# Design review: a helical minibinder for elongation factor 1-beta

The target was elongation factor 1-beta from Thermoplasmata, possibly a single domain of the protein.

Target sequence: MAEIYSVYELFPDGDSADVATIAAAVAKAVPAGVEVKKTEVREHVFGLKKVYAEFLLNADDEMIGSKLEDALSGIEGVGSIECVSSTNV

Starting design, a 93-residue minibinder: SRRRVIRRLRRRLLEIIEDEDDPEEAIDRIIDAFRDFVDEEEAALLTVTDLFDLGGEAWEALREKIDDEDEAERLLRLFRRLFFRVMRRFRRR

The two are predicted to dock like this:
């Protein structure tokens, strides 16, 4: 069936953003049709941290990718996001 | 090309670090270079990850010239604060 496995990185919007709180907010932020498979806080550059997250998307909804990106971008403290992998499964 | 744009910006950043003996002034000049770059049409070729990578590379090069650990920590916080202003400008393009 139409399932997509996507990997995202979420970057804080500033030096003082609470990355652990961002990571904890991911599961509540995802739209229907998205399952969170993994969420981790990882080291980044400048002694900063980033959120690494893996998702399983029900691609029967053609808009599921953009809905997920809108939801992730809307998390408080997120400055930017990047899809690092997207694979049909 | 994206690769040529990255190489040109990297060269500019490393030249600032080599030429400027005062690390705090070097930071100001590095940030100015990023801000000028973000206003260029060629900035559309780069991603958020590209800019963070270049910023991190610039910081690592500058850090090697700072002997005092407390000063390095203070300057890192300054660099990050200023760099996030550039990133906000980049995202609003």
């Amino acid at each position: 069936m139409a399932e997509i496995y996507s990997v995202y990185e979420l970057f804080p919007d500033g030096d003082s953003a609470d990355v652990a709180t961002i990571a904890a907010a991911v599961a509540k932020a995802v739209p229907a049709g998205v399952e969170v498979k993994k969420t981790e806080v990882r080291e980044h550059v400048f002694g900063l941290k980033k959120v690494y997250a893996e998702f399983l998307l029900n691609a029967d909804d053609e808009m599921i990718g953009s809905k997920l990106e809108d939801a992730l971008s809307g998390i408080e403290g997120v400055g930017s996001i990047e899809c690092v992998s997207s694979t049909n499964v | 090309s994206r690769r040529r744009v990255i190489r040109r910006l990297r060269r500019r950043l490393l030249e600032i670090i080599e030429d400027e003996d005062d690390p705090e002034e070097a930071i100001d000049r590095i940030i100015d270079a990023f801000r000028d770059f973000v206003d260029e049409e060629e900035a559309a070729l780069l991603t958020v990850t590209d800019l963070f990578d270049l910023g991190g590379e610039a910081w690592e090069a500058l850090r090697e010239k700072i002997d005092d650990e407390d000063e390095a920590e203070r300057l890192l916080r300054l660099f990050r604060r200023l760099f996030f202003r550039v990133m906000r400008r980049f995202r609003r393009r």

All structures and binding effects described here come from computation, and none was measured.

The starting design met the target through its helices 4 and 5. Binder W59, L76, F79, R80 and F83 surrounded F46, an aromatic residue on a target loop. Binder F52 touched F46 too, along with the target's strand residues F11, H44 and V45. Nearby, binder V48 rested on target F11 and S80, and binder T49 hydrogen-bonded to target E82.

On helix 5, binder R80 formed a salt bridge with target D15, and binder F84 covered target P12 through D15 and L48. Binder R88 and R91 hydrogen-bonded to the target backbone at D13 and G79, respectively.

Each step mutated the working design, meaning the best one so far, and was judged against it.

## The helix 4 face and its surroundings

Step 1, G56D, made no real difference in silico. On helix 4, the glycine had only grazed target V45 and F46, whereas the aspartate lay against V45. A carboxylate offers little to a hydrophobic valine, which may be why the closer contact earned nothing. The glycine stayed.

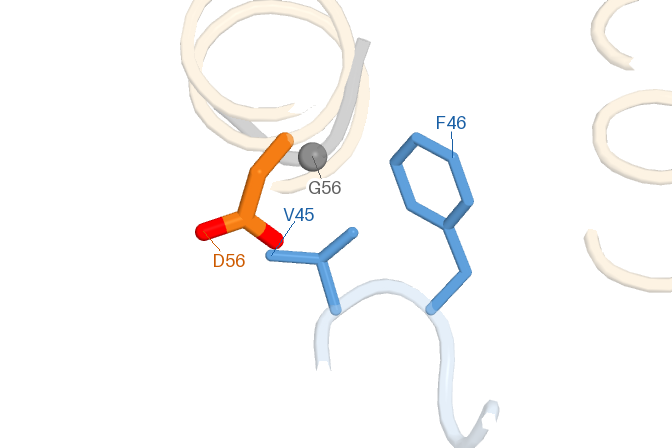
G56D near target V45 and F46, with the old side chain in gray, the new one in orange and target residues in blue. Here and below, any dashes link polar atoms that lie close in one sampled model; the text counts only contacts that most of the models share.

Step 2, F52Y, outperformed the starting design in silico. This helix 4 residue touched target F11, H44, V45 and F46 both before and after, so the contacts did not explain the gain. Tyrosine keeps the flat ring and adds a hydroxyl, which might suit a patch mixing hydrophobic groups with a histidine, though no new hydrogen bond appeared. F52Y was carried forward.

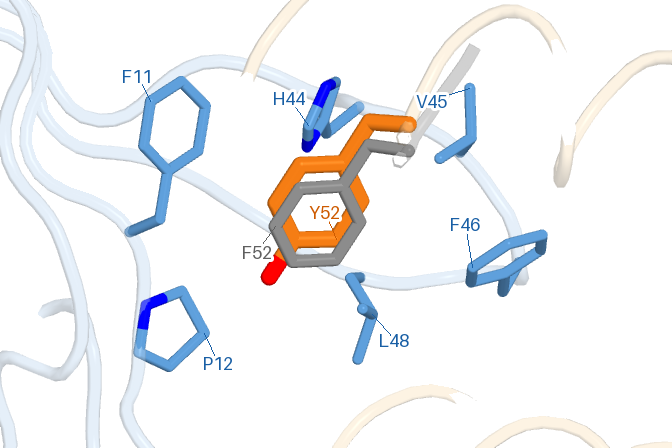
F52Y with target F11, P12, H44, V45, F46 and L48.

Step 3, V48K, underperformed the working design by a wide margin in silico. The helix 4 valine had sat against target F11 and S80; with lysine, the complex could not be modelled with confidence. A long, charged side chain probably fitted badly where a compact hydrophobic one had met the phenylalanine ring. Valine was retained.

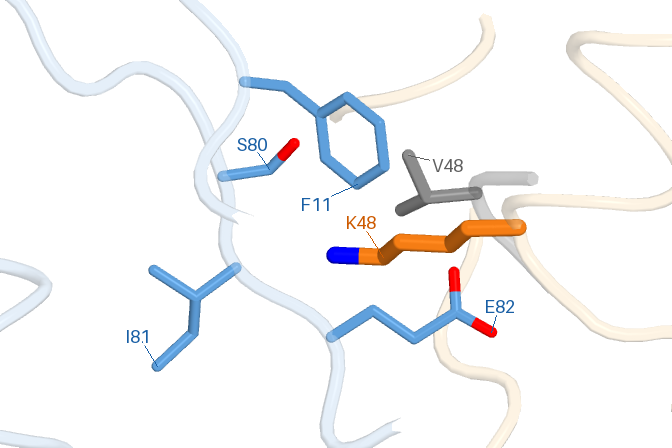
V48K with target F11, S80, I81 and E82.

Step 4, R81K, left the predicted performance level. Neither side chain at this helix 5 position made lasting contact with the target, and the charge was conserved, so the interface had little to respond to. It was not adopted.

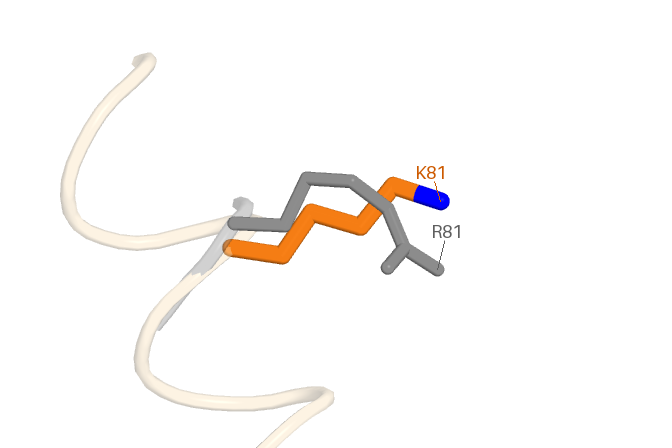
R81K, with no target residue near enough to draw.

In step 5, Y52L/G55A heavily underperformed in silico and was discarded. On helix 4, L52 still reached target F11 and H44 but lost V45 and F46, while A55 pressed on the F46 ring that glycine had only brushed. Binder V48 also lost target F11, and binder T49 lost a backbone hydrogen bond to target E82. Leucine may have been unable to span the patch as a ring did, but this step alone could not separate the two mutations.

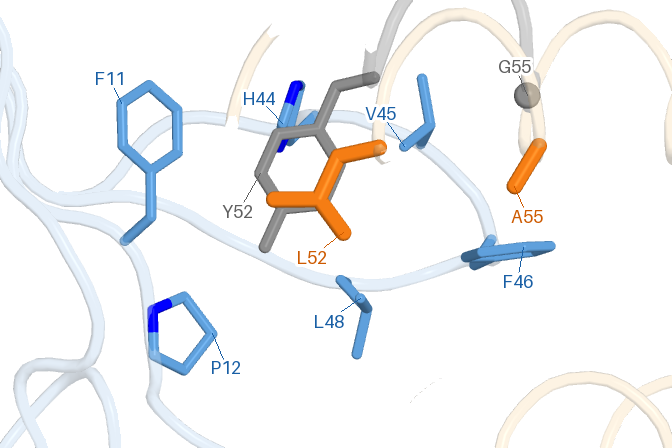
Y52L/G55A with target F11, P12, H44, V45, F46 and L48.

## Helix 5 against the target loops

Step 6 brought L76A/F84Y, which also underperformed badly in silico. Shortening binder L76 removed its contact with target F46. Y84 kept target P12, G14, D15 and L48 but no longer touched D13.

Helix 4 seemed to settle differently as well. Binder Y52 traded target V45 and F46 for L48, binder V48 left target S80, and binder D53 gained a hydrogen bond to target H44. A gap beside F46 or an awkward hydroxyl at position 84 could have been responsible. Neither mutation was kept.

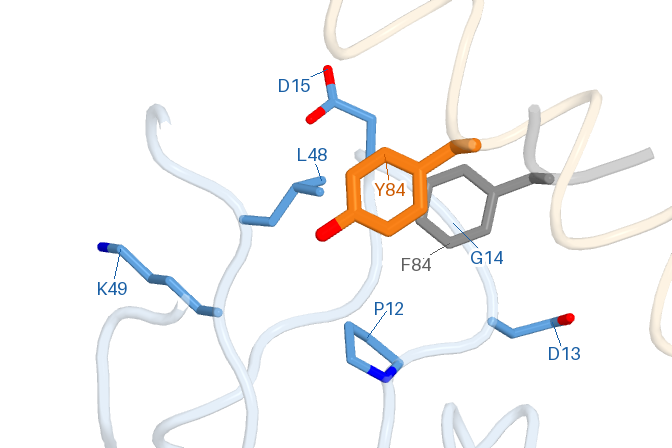
F84Y with target P12, D13, G14, D15, L48 and K49.

## The edge at target E82

Step 7, T47R, tied with the working design in silico. In the binder loop just before helix 4, threonine had scarcely reached target E82, while arginine lay against it and formed a salt bridge. Binder T49 gained packing on target F11 and E82, and binder Y52 lost target F46. Salt bridges exposed to water often yield little net benefit, which may have applied here. The mutation was set aside.

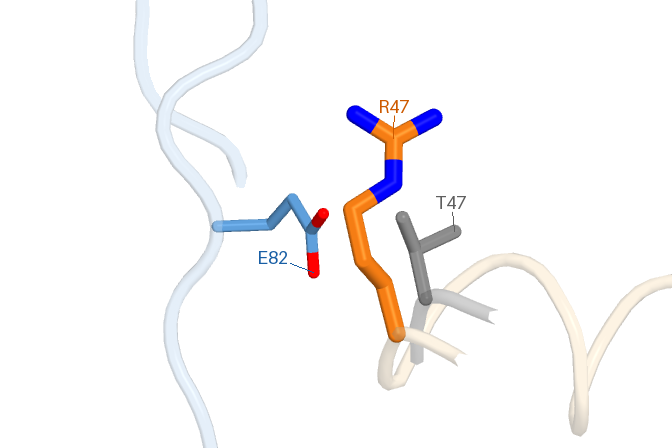
T47R beside target E82.

Step 8, T47K/T49S, outperformed the working design in silico. K47 packed against target E82 more fully than threonine had, though without a salt bridge. At the start of helix 4, S49 preserved both of threonine's hydrogen bonds to E82, including the backbone one. Binder Y52 again lost target F46.

Lysine complements the glutamate's charge, and serine keeps a hydroxyl with less bulk. Either might have helped, but arginine's tie suggested that positive charge alone was not enough. Both mutations joined F52Y in the working design.

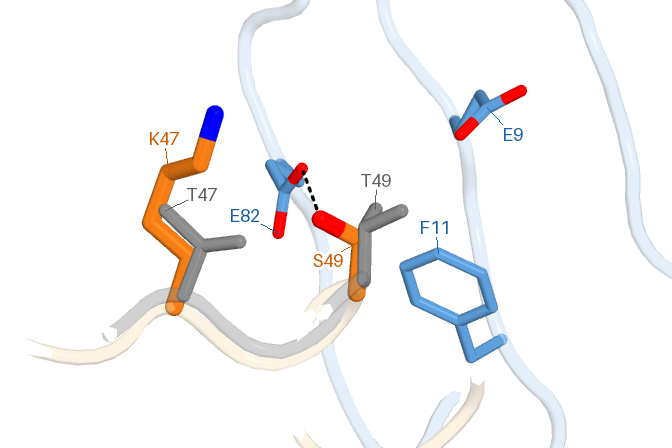
T47K/T49S with target E9, F11 and E82.

## Around target F46 and the helical scaffold

Step 9, G55A, matched the new working design in silico. The added methyl on helix 4 turned a glancing contact with target F46 into direct packing. There was evidently room for it, but no predicted benefit, and glycine remained. This tolerance pointed to Y52L as the likelier cause of step 5's loss, although the background had since changed.

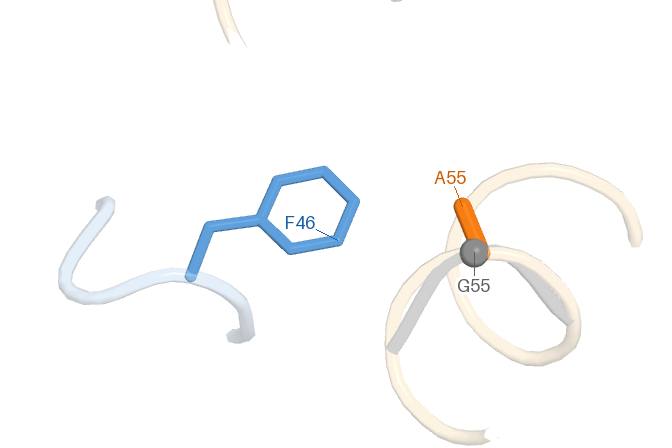
G55A beside target F46.

With R80Q in step 10, the design held level in silico. On helix 5, glutamine gave up arginine's packing and salt bridge with target D15. It kept the packing on target F46 and L48 and the hydrogen bond to the F46 backbone. The salt bridge therefore looked dispensable when the other contacts survived. Arginine stayed.

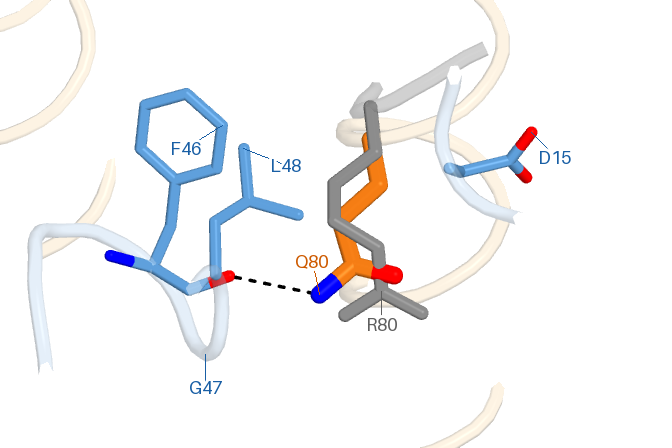
R80Q with target D15, F46, G47 and L48.

Step 11, R80G/R91H, sharply underperformed in silico and was dropped. Glycine at binder position 80 lost all steady contact with target D15, F46 and L48. Farther along helix 5, H91 only skimmed target G79 and S80 and lacked arginine's hydrogen bond to the G79 backbone. Binder Y52 regained target F46, which did not compensate. Two backbone anchors had gone at once, and glycine can also destabilize a helix, so the loss could not be assigned to either mutation.

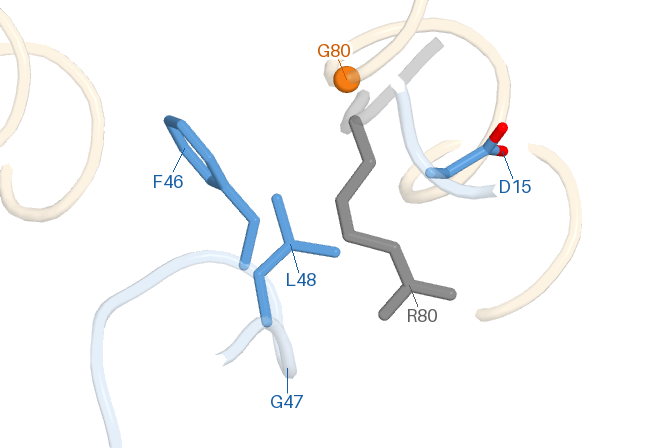
R80G with target D15, F46, G47 and L48.

Step 12 combined G55A/R81K and neither outperformed nor underperformed in silico. A55 again packed on target F46, and binder position 81 remained out of steady contact. Two individually neutral mutations stayed neutral together and were not adopted.

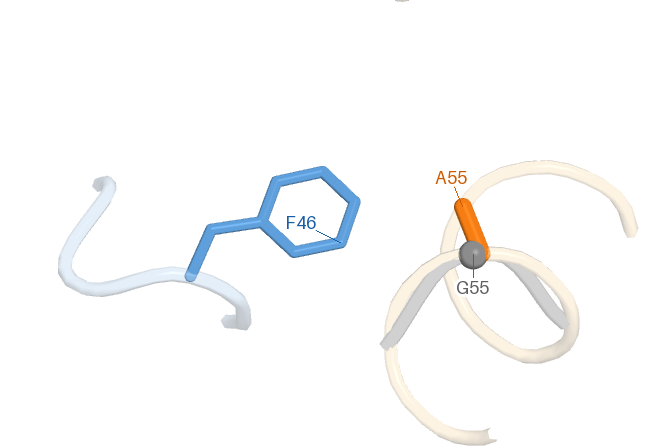
G55A next to target F46.

For step 13, I17V, the computed result was essentially unchanged. This helix 1 position had no sustained target contact with either residue, and the scaffold apparently tolerated one less carbon. Isoleucine was kept.

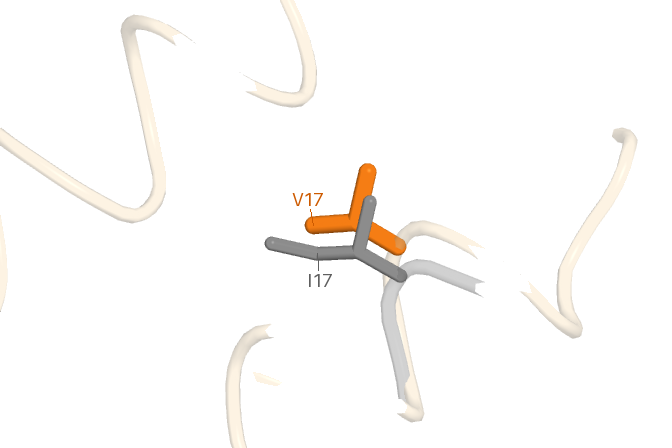
I17V, with no target residue within drawing range.

Step 14 retried R81K and again drew level in silico. As in step 4, neither basic side chain held on to the target, and the working design stood.

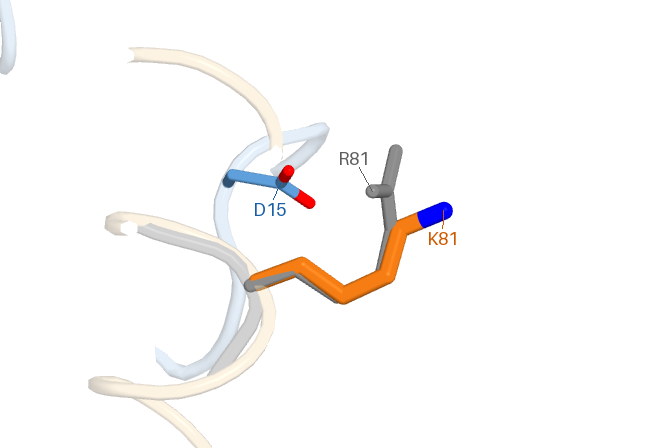
R81K with target D15.

Step 15, F79Y, performed on a par with the working design in silico. Either ring at this helix 5 position packed on target F46, and binder Y52 recovered its own F46 contact. The hydroxyl seemed to be accommodated without finding a target partner. Phenylalanine remained.

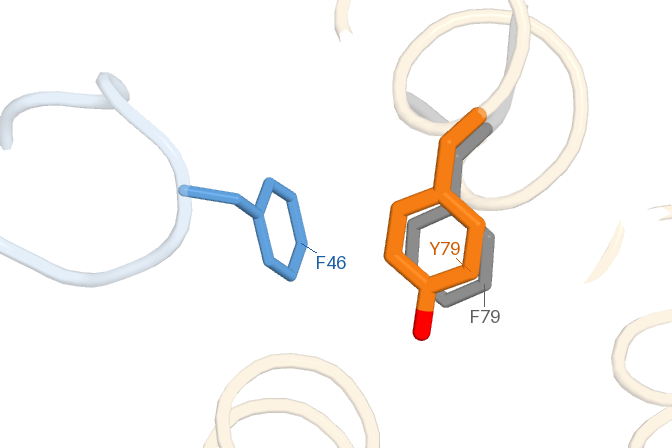
F79Y against target F46.

Step 16, V5A/F79Y, was another tie in silico. Binder position 5, on helix 1, made no steady target contact before or after, while Y79 and Y52 touched target F46 as in step 15. Trimming the valine added nothing apparent, and the pair was not carried forward.

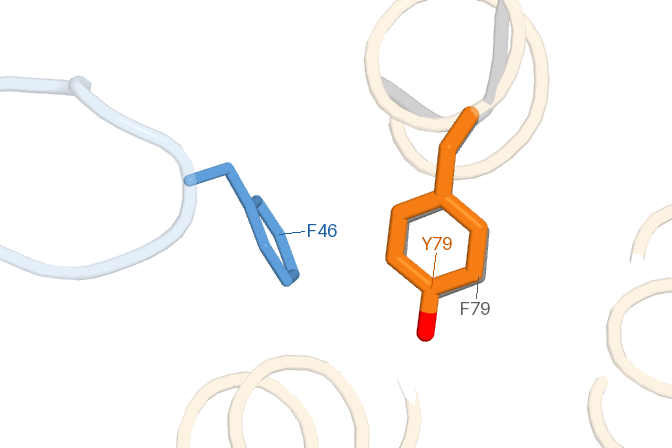
F79Y alongside target F46.

In step 17, L76Y underperformed by a large margin in silico. Tyrosine kept the helix 5 leucine's contact with target F46 and added a hydrogen bond to its backbone. Elsewhere, binder Y52 exchanged target V45 for L48, and binder F84 lost target D13. Binder D53 and R91 gained hydrogen bonds to target H44 and the D13 backbone, respectively.

The larger ring may have pushed the binder into a poorer fit despite those new bonds. Together with step 6, this suggested a preference for a medium-sized side chain, and leucine was retained.

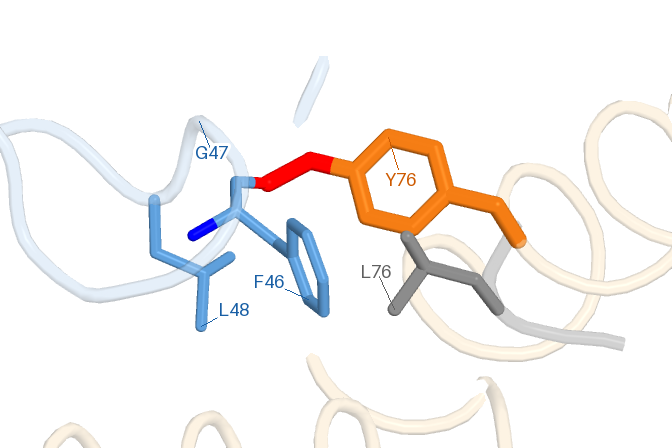
L76Y with target F46, G47 and L48.

Step 18, G55T, markedly underperformed in silico and was rejected. Threonine packed on target F46, which glycine had only grazed. Binder Y52 picked up target L48, and binder D53 hydrogen-bonded to target H44, the same two additions seen in steps 6 and 17. Since alanine had been tolerated, threonine's branched, polar side chain was probably too much for this spot on helix 4.

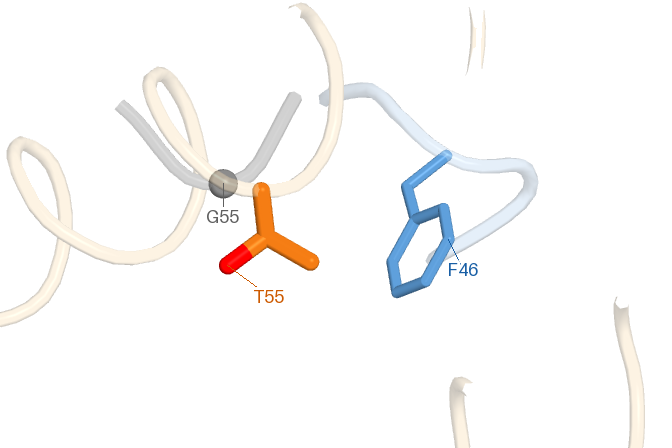
G55T against target F46.

## The resulting interface

The best design was the one from step 8, carrying T47K/T49S/F52Y. It far outperformed the starting design in silico, and its interface was predicted with confidence.

Final sequence: SRRRVIRRLRRRLLEIIEDEDDPEEAIDRIIDAFRDFVDEEEAALLKVSDLYDLGGEAWEALREKIDDEDEAERLLRLFRRLFFRVMRRFRRR

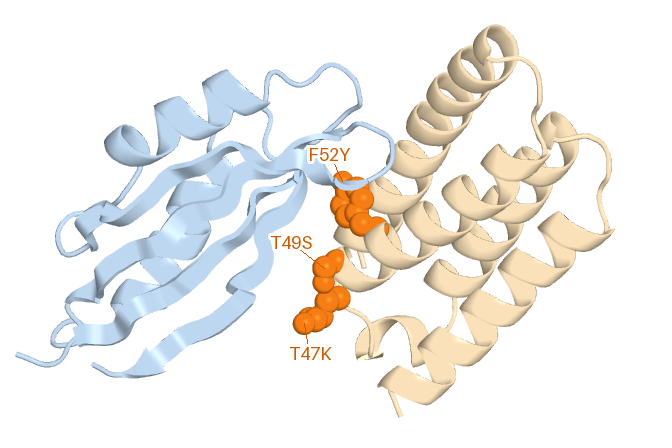
The final complex, with the target in pale blue, the binder in pale orange and side chains that differ from the start as orange spheres.

The predictions favored a close hydrophobic enclosure of target F46 by binder W59, L76, F79 and F83, although W59 and F83 were never varied. Leucine suited binder position 76, position 79 accepted phenylalanine or tyrosine, and position 55 accepted glycine or alanine. Tyrosine or threonine at 76 or 55, respectively, is best avoided.

Over target F11, the models favored compact, uncharged V48 and an aromatic residue at binder position 52, preferably tyrosine. At target E82, they favored binder K47 together with the small hydrogen-bonding S49.

Along helix 5, binder position 80 appeared to need a long polar side chain that reached the target F46 backbone, either arginine or glutamine. Binder F84 and R91 are best preserved, though each was changed only in a pair. Extra salt bridges and hydrogen bonds were no guarantee of better predicted binding, and the models gave most reason to avoid charge at binder position 48 and crowding around target F46.